Biochemist: A phenylalanine stands out at this site, in a loop beside strands that carry a tryptophan and a tyrosine. It belongs to an Immunity MXAN-0049 protein domain-containing protein from Microbulbifer, and the binder is an 81-residue minibinder.

The target: MCRRIYKRDGATEADIGILTFCSLVLTEGAWSELKEIAERYGHLLPWQYGERRLWLWNVTNVANVLDRDRSSFNHFGGVSHPVFTADKLTDNPVFKLREDNYTAIYCTYTFRQLIENHNFTGLEFEALDVA

The starting binder: NEEEEIEEILEKIVMKLLIKFARNWHLYNQNPESERNRKNFKKVIKKIIKKAEDEKFKKFFDDEDTKAFLKLLKDLAEELD

Predicted starting complex, target first:
Amino acid sequence: MCRRIYKRDGATEADIGILTFCSLVLTEGAWSELKEIAERYGHLLPWQYGERRLWLWNVTNVANVLDRDRSSFNHFGGVSHPVFTADKLTDNPVFKLREDNYTAIYCTYTFRQLIENHNFTGLEFEALDVA
Amino acid sequence: NEEEEIEEILEKIVMKLLIKFARNWHLYNQNPESERNRKNFKKVIKKIIKKAEDEKFKKFFDDEDTKAFLKLLKDLAEELD
Repeated sequence: MCRRIYKRDGATEADIGILTFCSLVLTEGAWSELKEIAERYGHLLPWQYGERRLWLWNVTNVANVLDRDRSSFNHFGGVSHPVFTADKLTDNPVFKLREDNYTAIYCTYTFRQLIENHNFTGLEFEALDVA
Repeated sequence: NEEEEIEEILEKIVMKLLIKFARNWHLYNQNPESERNRKNFKKVIKKIIKKAEDEKFKKFFDDEDTKAFLKLLKDLAEELD
């Protein structure tokens, strides 16, 4: 099962946020539990926002998992309807696509379950098609 | 109507610039020692900051999440200097 990650509305006190397309934002509590997977599949950057100490997580794992024959694309470099190849998802719990210019963050069940098991707030998961 | 069409054009311009940010952010993170990647990333950051101050585009940058994003961009621009 593959999911697109997006931000839950209005959650300024959330454990995890997203800054416009490109990075997850972790509070200290989320960072303490997620730092191992974050460093394995991306980079963490500490970031001070006012009095808040946050971590930006830039997912750098770019996975070649798209079924291009079944997927739909738009003319300015996006993927309007992604369809993934199931066999290729096994080692990619969280990733980005070159085909959409790295603008969306995707995950498999492994990452979603980690978030739900810790009851971290702030994220929503949209189910996507797998072939 | 003409006003709705103008807004769609302006929104599309902002979206294309943010996609360019995402691409350059990725390239910079792949090789931060590359002077070309660093220069290109700084250039797109400054362009977004400038658009956010432009009266035609200002409304696309008014919410809380976008203000946090603009703060990040200013911080990154300083680090890239």

Structural biologist: Every structure and binding effect here is computed, so each is a plausible guess rather than a measurement. Replacements are always in the binder, and each mutant is built on and compared with the incumbent, the best design so far.

Biochemist: Take Ile19Met, Ala68Glu and Leu72Asn. Ile19 touches target Asn101 and Thr103, Ala68 meets target Tyr49, and Leu72 lies against target Leu19, Trp47 and Leu56.

Structural biologist: The predicted effect is strongly negative, with no reliable placement on the target. Polar groups probably suit that greasy patch poorly, though the replacements cannot be judged separately.

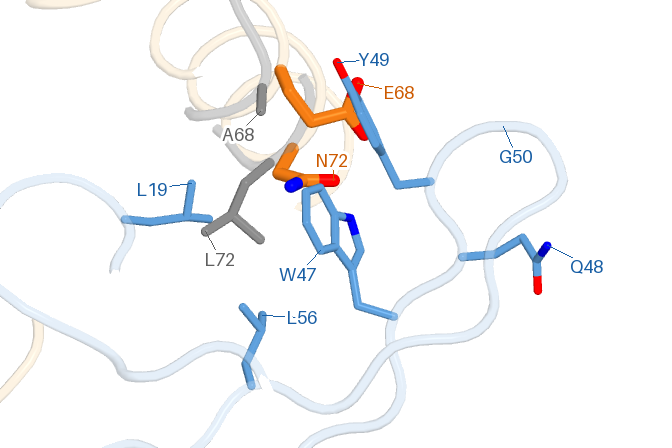
Leu72Asn and Ala68Glu overlaid on the earlier pose near target Leu19, Trp47, Tyr49 and Leu56, with old side chains gray, new ones orange and target residues blue. Only one of the repeated predictions is pictured each time, with dashes for its possible hydrogen bonds; only those that persist from model to model count as bonds in the text.

Biochemist: What about Leu27Asp? Leu27, in the first helix, makes no lasting target contact.

Structural biologist: It is predicted to boost binding and becomes the incumbent. Asp27 also stays clear, but binder Arg23 gains target Asn101 and binder Asn29 gains target Thr60, while binder Ala22 leaves target Thr103. The effect seems indirect.

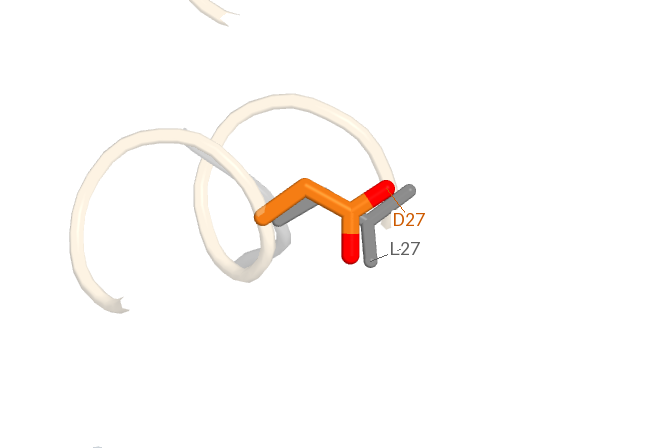
Leu27Asp, with no target residue near enough to draw.

Biochemist: And Ala22Leu, where the alanine rests on target Cys22?

Structural biologist: That is predicted to be highly deleterious. No convincing complex forms, perhaps because leucine needs more room than this spot offers.

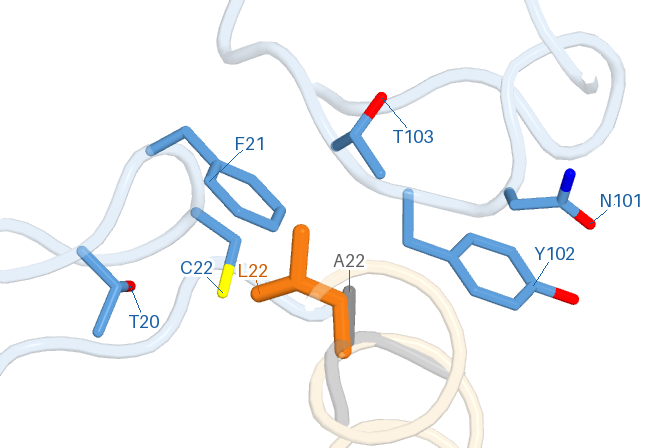
Ala22Leu overlaid on the earlier pose near target Cys22, Tyr102 and Thr103.

Biochemist: Consider Asp65Glu, Lys71Leu and Asp75Glu. Asp65 forms a salt bridge with target Lys7, Lys71 lies on target Trp47 and Tyr49, and Asp75 hydrogen-bonds to that tryptophan.

Structural biologist: Together they are predicted to diminish binding sharply. Glu65 preserves the salt bridge, but Leu71 only grazes Tyr49 and Glu75 disengages. Loosening the hold around Trp47 is the likely cost.

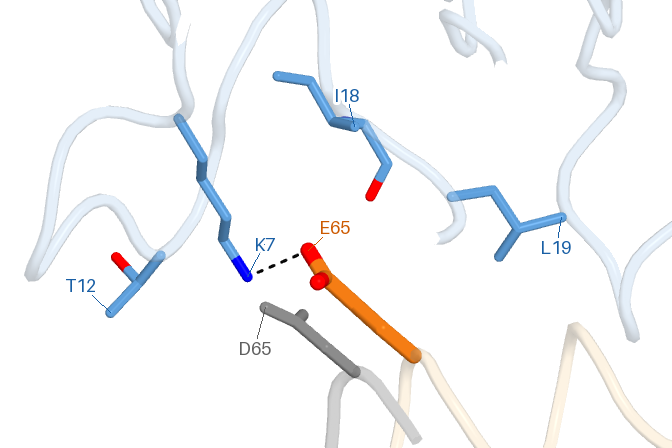
Asp65Glu near target Lys7, Ile18 and Leu19.

Biochemist: How about Leu18Val, Phe21Ile and Glu64Asp? Leu18 touches target Phe21, the binder's own Phe21 covers target Thr20 and Cys22, and Glu64 brushes target Tyr49.

Structural biologist: The predicted effect is negative. Val18 keeps its partner, while Ile21 and Asp64 have no stable ones. Losing the ring's packing may matter most.

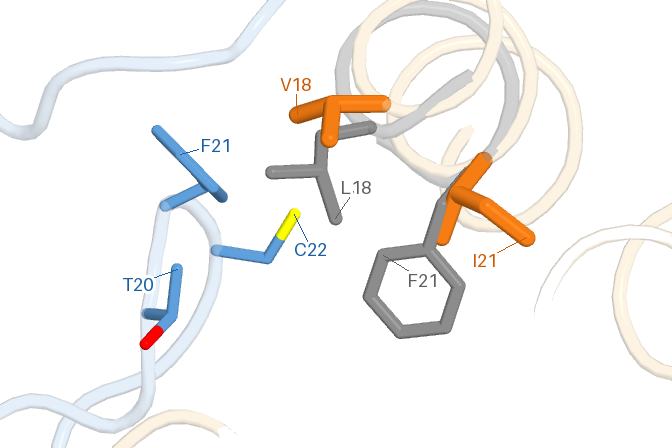
Leu18Val and Phe21Ile beside target Thr20, Phe21 and Cys22.

Biochemist: Arg23 hydrogen-bonds to target Asn101 and leans on target Tyr102. What does Arg23Ile do?

Structural biologist: It is predicted to be deleterious. Isoleucine still touches Asn101 but loses Tyr102 and the hydrogen bond, suggesting that arginine's reach and polar tip are useful.

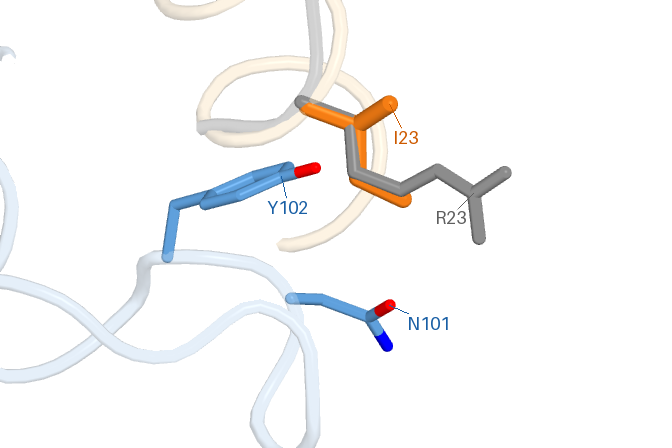
Arg23Ile beside target Asn101 and Tyr102.

Biochemist: Suppose we combine Ile19Tyr, Trp25Ile and Glu64Leu. Ile19 meets target Asn101, Trp25 spans target Cys22, Ser23 and Asn58, and Glu64 skims target Tyr49.

Structural biologist: This mutant is predicted to diminish binding greatly, and its position becomes uncertain. Removing the broad indole could be responsible, as could crowding by tyrosine.

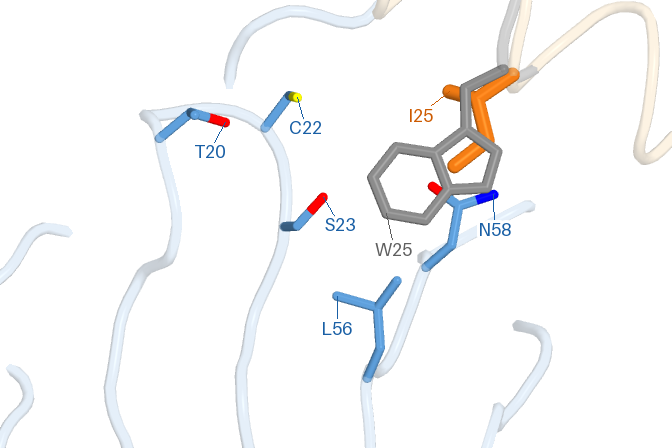
Trp25Ile near target Cys22, Ser23 and Asn58.

Biochemist: And Lys16Phe, Leu18Met and Asp75Glu? Lys16 grazes target Phe76, Leu18 sits on target Phe21, and Asp75 bonds to target Trp47.

Structural biologist: The predicted effect is negative. Phe16 finds no partner, though Met18 and Glu75 retain the old contacts. Binder Asn29 slips off target His43 and Thr60, which may contribute, but the cause is unclear.

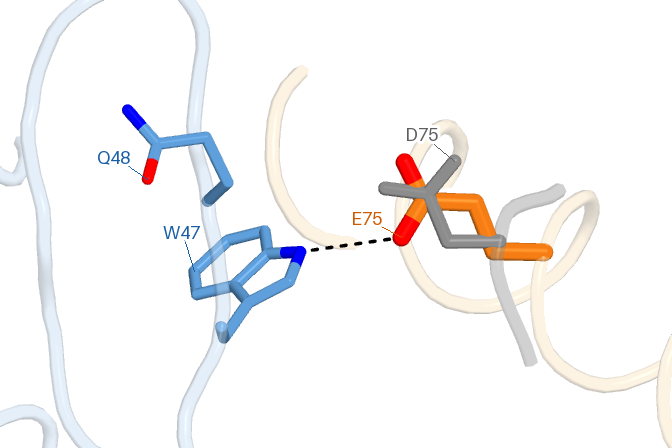
Asp75Glu beside target Trp47 and Gln48.

Biochemist: What about Phe21Ile alone, replacing the ring that lies over target Thr20 and Cys22?

Structural biologist: It is predicted to diminish binding. Isoleucine holds neither residue, and binder Trp25, Asn29 and Lys71 also lose contacts. The ring seems to help seat the wider interface.

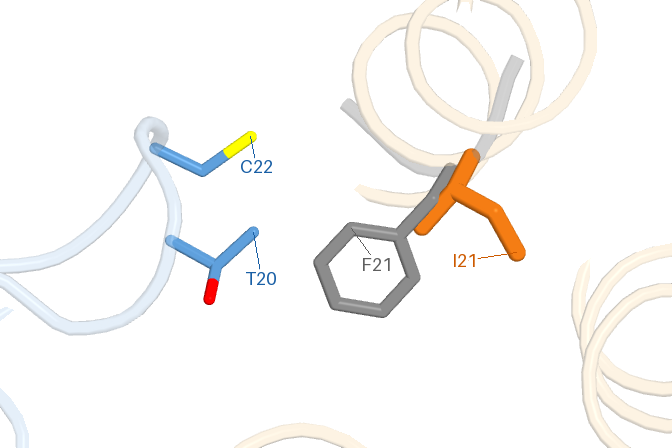
Phe21Ile near target Thr20 and Cys22.

Biochemist: Take Lys16Phe, Arg23Thr and Leu72His. Lys16 brushes target Phe76, Arg23 engages target Asn101 and Tyr102, and Leu72 nestles among target Leu19, Trp47 and Leu56.

Structural biologist: The set is predicted to be severely deleterious, leaving no dependable pose. Shortening the arginine and putting a polar ring in the hydrophobic patch are both plausible causes.

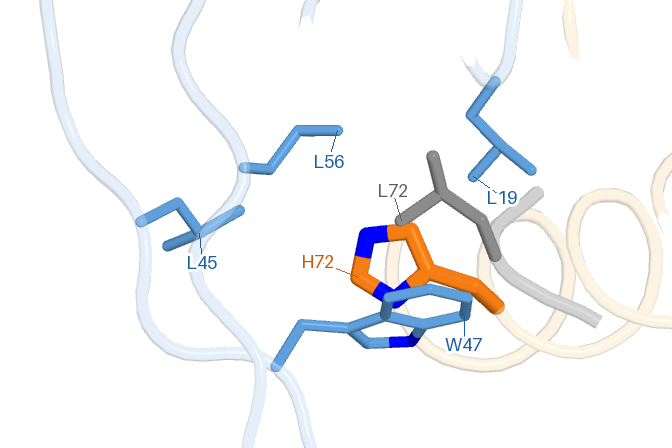
Leu72His overlaid on the earlier pose among target Leu19, Leu45, Trp47 and Leu56.

Biochemist: How does Arg23Phe fare, given arginine's contacts with target Asn101 and Tyr102?

Structural biologist: The predicted effect is strongly negative, and the binder has no clear placement. A rigid ring without a hydrogen-bond donor apparently cannot substitute.

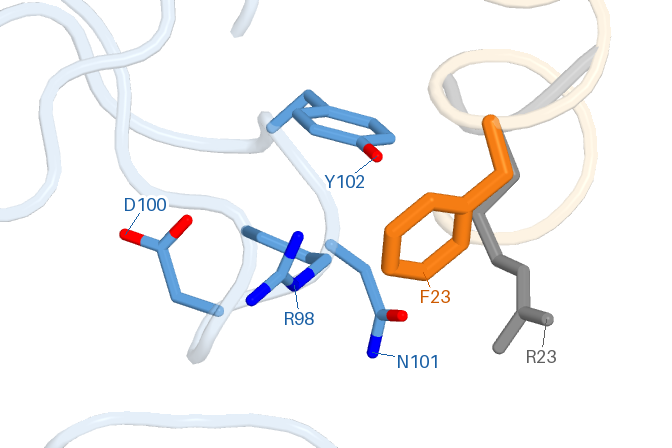
Arg23Phe overlaid on the earlier pose near target Asp100, Asn101 and Tyr102.

Biochemist: And Arg23Tyr, facing those same target residues?

Structural biologist: It is predicted to diminish binding drastically, again without a credible pose. A hydroxyl is not enough, so arginine's flexibility or charge may matter too.

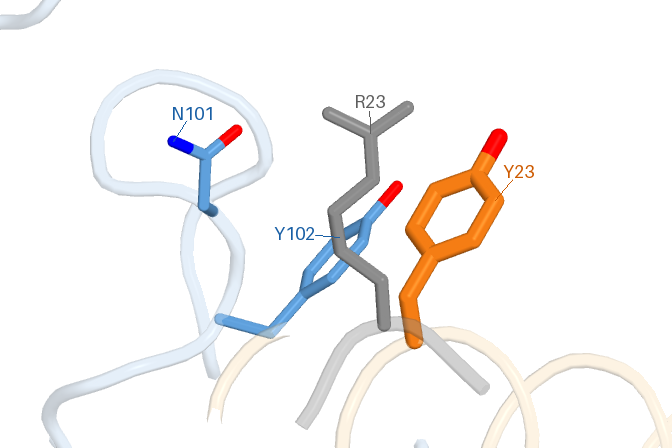
Arg23Tyr near target Asn101 and Tyr102.

Biochemist: Consider Lys12Asp, Leu18Lys and Asp81Asn. Leu18 touches target Phe21, while Lys12 and the terminal Asp81 have no regular partners.

Structural biologist: They are predicted to be beneficial, and all pass into the incumbent. Asp12 meets target Phe76, and Lys18 stays on target Phe21, probably through its hydrocarbon stem. Asn81 remains free. Binder Phe21 gains its target namesake and binder Ala22 regains target Thr103, although binder Trp25 sheds some packing. No single replacement can take the credit.

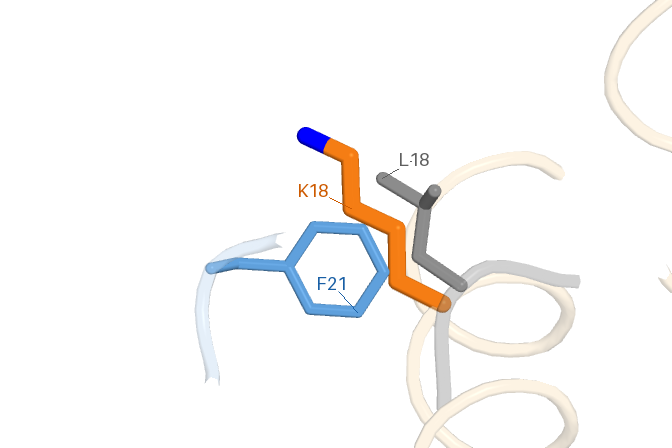
Leu18Lys beside target Phe21.

Biochemist: What of Ala22Ile, Trp25Pro and Asp65Tyr? Ala22 touches target Cys22 and Thr103. Trp25 now bonds to target Ser23 and covers target Leu56 and Asn58, while Asp65 skims target Leu19.

Structural biologist: The predicted effect is heavily negative, with no settled complex. Proline may disrupt the helix, and isoleucine may crowd the alanine's niche.

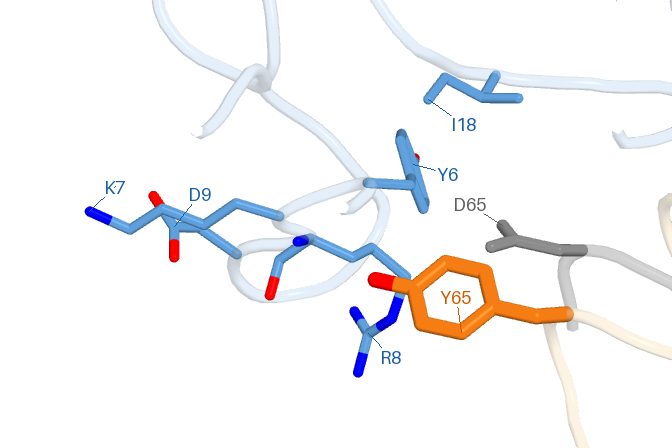
Asp65Tyr overlaid on the earlier pose near target Tyr6, Lys7 and Ile18.

Biochemist: And Arg23Pro, His26Ile and Asp75Leu? Arg23 bonds to target Asn101, His26 rests on target Tyr102, and Asp75 bonds to target Trp47.

Structural biologist: This mutant is predicted to be highly deleterious and cannot be placed reliably. The new side chains cannot make those hydrogen bonds, and proline probably strains the helix.

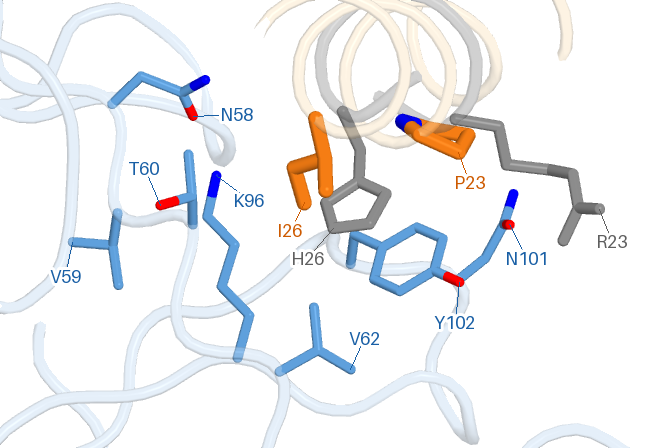
His26Ile and Arg23Pro near target Thr60, Asn101 and Tyr102.

Biochemist: Take Lys18Phe, Ala22Val and Asp65Met. Lys18 lies on target Phe21, Ala22 on target Cys22 and Thr103, and Asp65 just reaches target Leu19.

Structural biologist: They are predicted to diminish binding substantially. The binder shifts: Phe18 keeps its partner, Val22 moves to target Asn58, and Met65 meets target Leu19, Val25 and Trp47. Binder Phe21 loses target Thr20 and Cys22, so the new contacts seem a poor exchange.

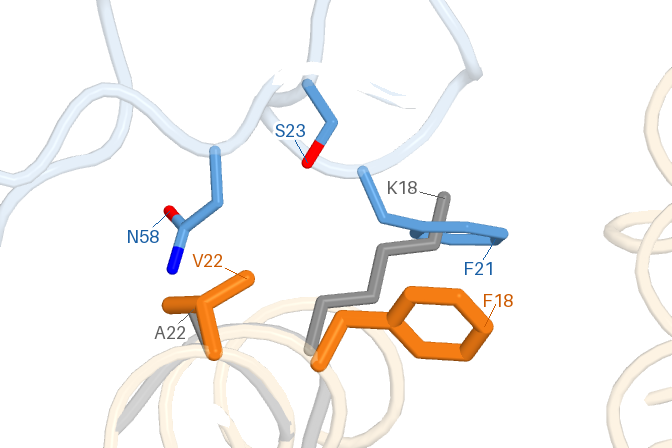
Ala22Val and Lys18Phe near target Phe21, Ser23 and Asn58, with the old binder overlaid on the new pose.

Biochemist: What about His26Tyr, where histidine lies against target Tyr102?

Structural biologist: The predicted effect is strongly negative, with no trustworthy pose. The longer ring may not fit there.

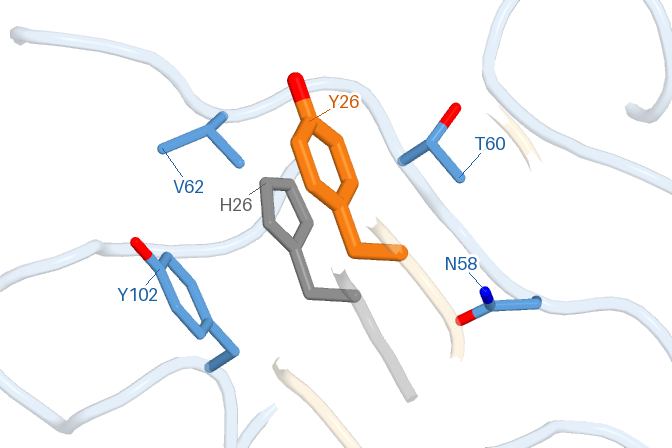
His26Tyr near target Thr60, Val62 and Tyr102.

Biochemist: Consider Ala22Gly, Trp25Ile and Asn29Ser. Ala22 touches target Cys22 and Thr103, Trp25 engages target Ser23, Leu56 and Asn58, and Asn29 meets target His43 and Thr60.

Structural biologist: The combination is predicted to be very deleterious. The binder moves, with Gly22 grazing target Tyr102, Ile25 keeping only Asn58, and Ser29 bonding to His43 and Asn58. Binder Phe21 and Arg23 lose packing. Smaller side chains may leave the helix poorly seated.

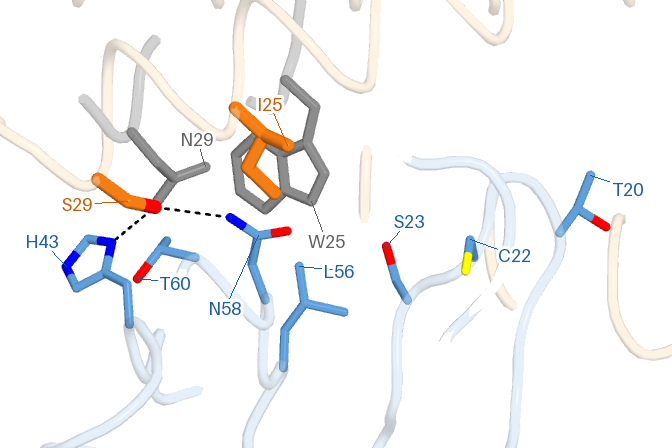
Trp25Ile and Asn29Ser near target Ser23, His43, Leu56 and Asn58.

Biochemist: And Asn29Ser alone, at that contact with target His43 and Thr60?

Structural biologist: It is predicted to boost binding greatly and becomes the incumbent. Serine keeps His43 and hydrogen-bonds to target Asn58. Binder His26 gains Thr60 and binder Pro32 gains His43, so the shorter side chain may let its neighbours settle closer. This points to Ala22Gly, Trp25Ile or both as the previous mutant's problem.

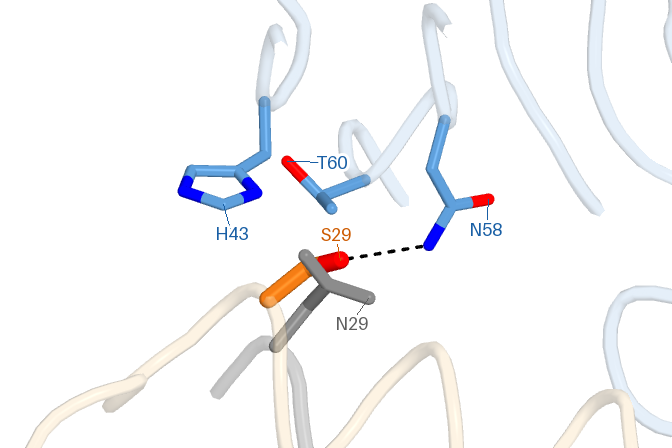
Asn29Ser beside target His43, Asn58 and Thr60.

Biochemist: Which design comes out best overall?

Structural biologist: That one, carrying Lys12Asp, Leu18Lys, Leu27Asp, Asn29Ser and Asp81Asn. Its interface is confidently modelled, and its predicted binding is far better than the starting binder's.

Its sequence: NEEEEIEEILEDIVMKLKIKFARNWHDYSQNPESERNRKNFKKVIKKIIKKAEDEKFKKFFDDEDTKAFLKLLKDLAEELN

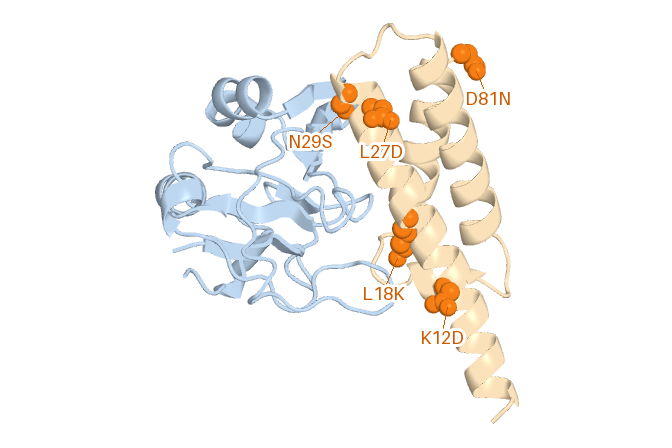
The whole final complex, with the target pale blue, the binder pale orange and side chains that differ from the start as orange spheres.

Biochemist: So what does this target want from a binder?

Structural biologist: Along the binder's first helix, the predictions favor an aromatic ring at 21 over target Thr20, Phe21 and Cys22, a small alanine at 22, and arginine at 23 for target Asn101 and Tyr102. They favor histidine at 26 against that tyrosine, a short hydroxyl at 29 for target Asn58, and aspartate over leucine at the noncontacting 27.

Other preferences rest only on combined replacements: a broad tryptophan at 25 and, in the fourth helix, hydrophobic Leu72 among target Leu19, Trp47 and Leu56, with Lys71 packing on that tryptophan and Asp75 hydrogen-bonding to it. The predictions argue against extra bulk at 22 or 26, aromatic or hydrophobic substitutes at 23 and removing the ring at 21. Polar groups at 72 and prolines within the first helix also look best avoided.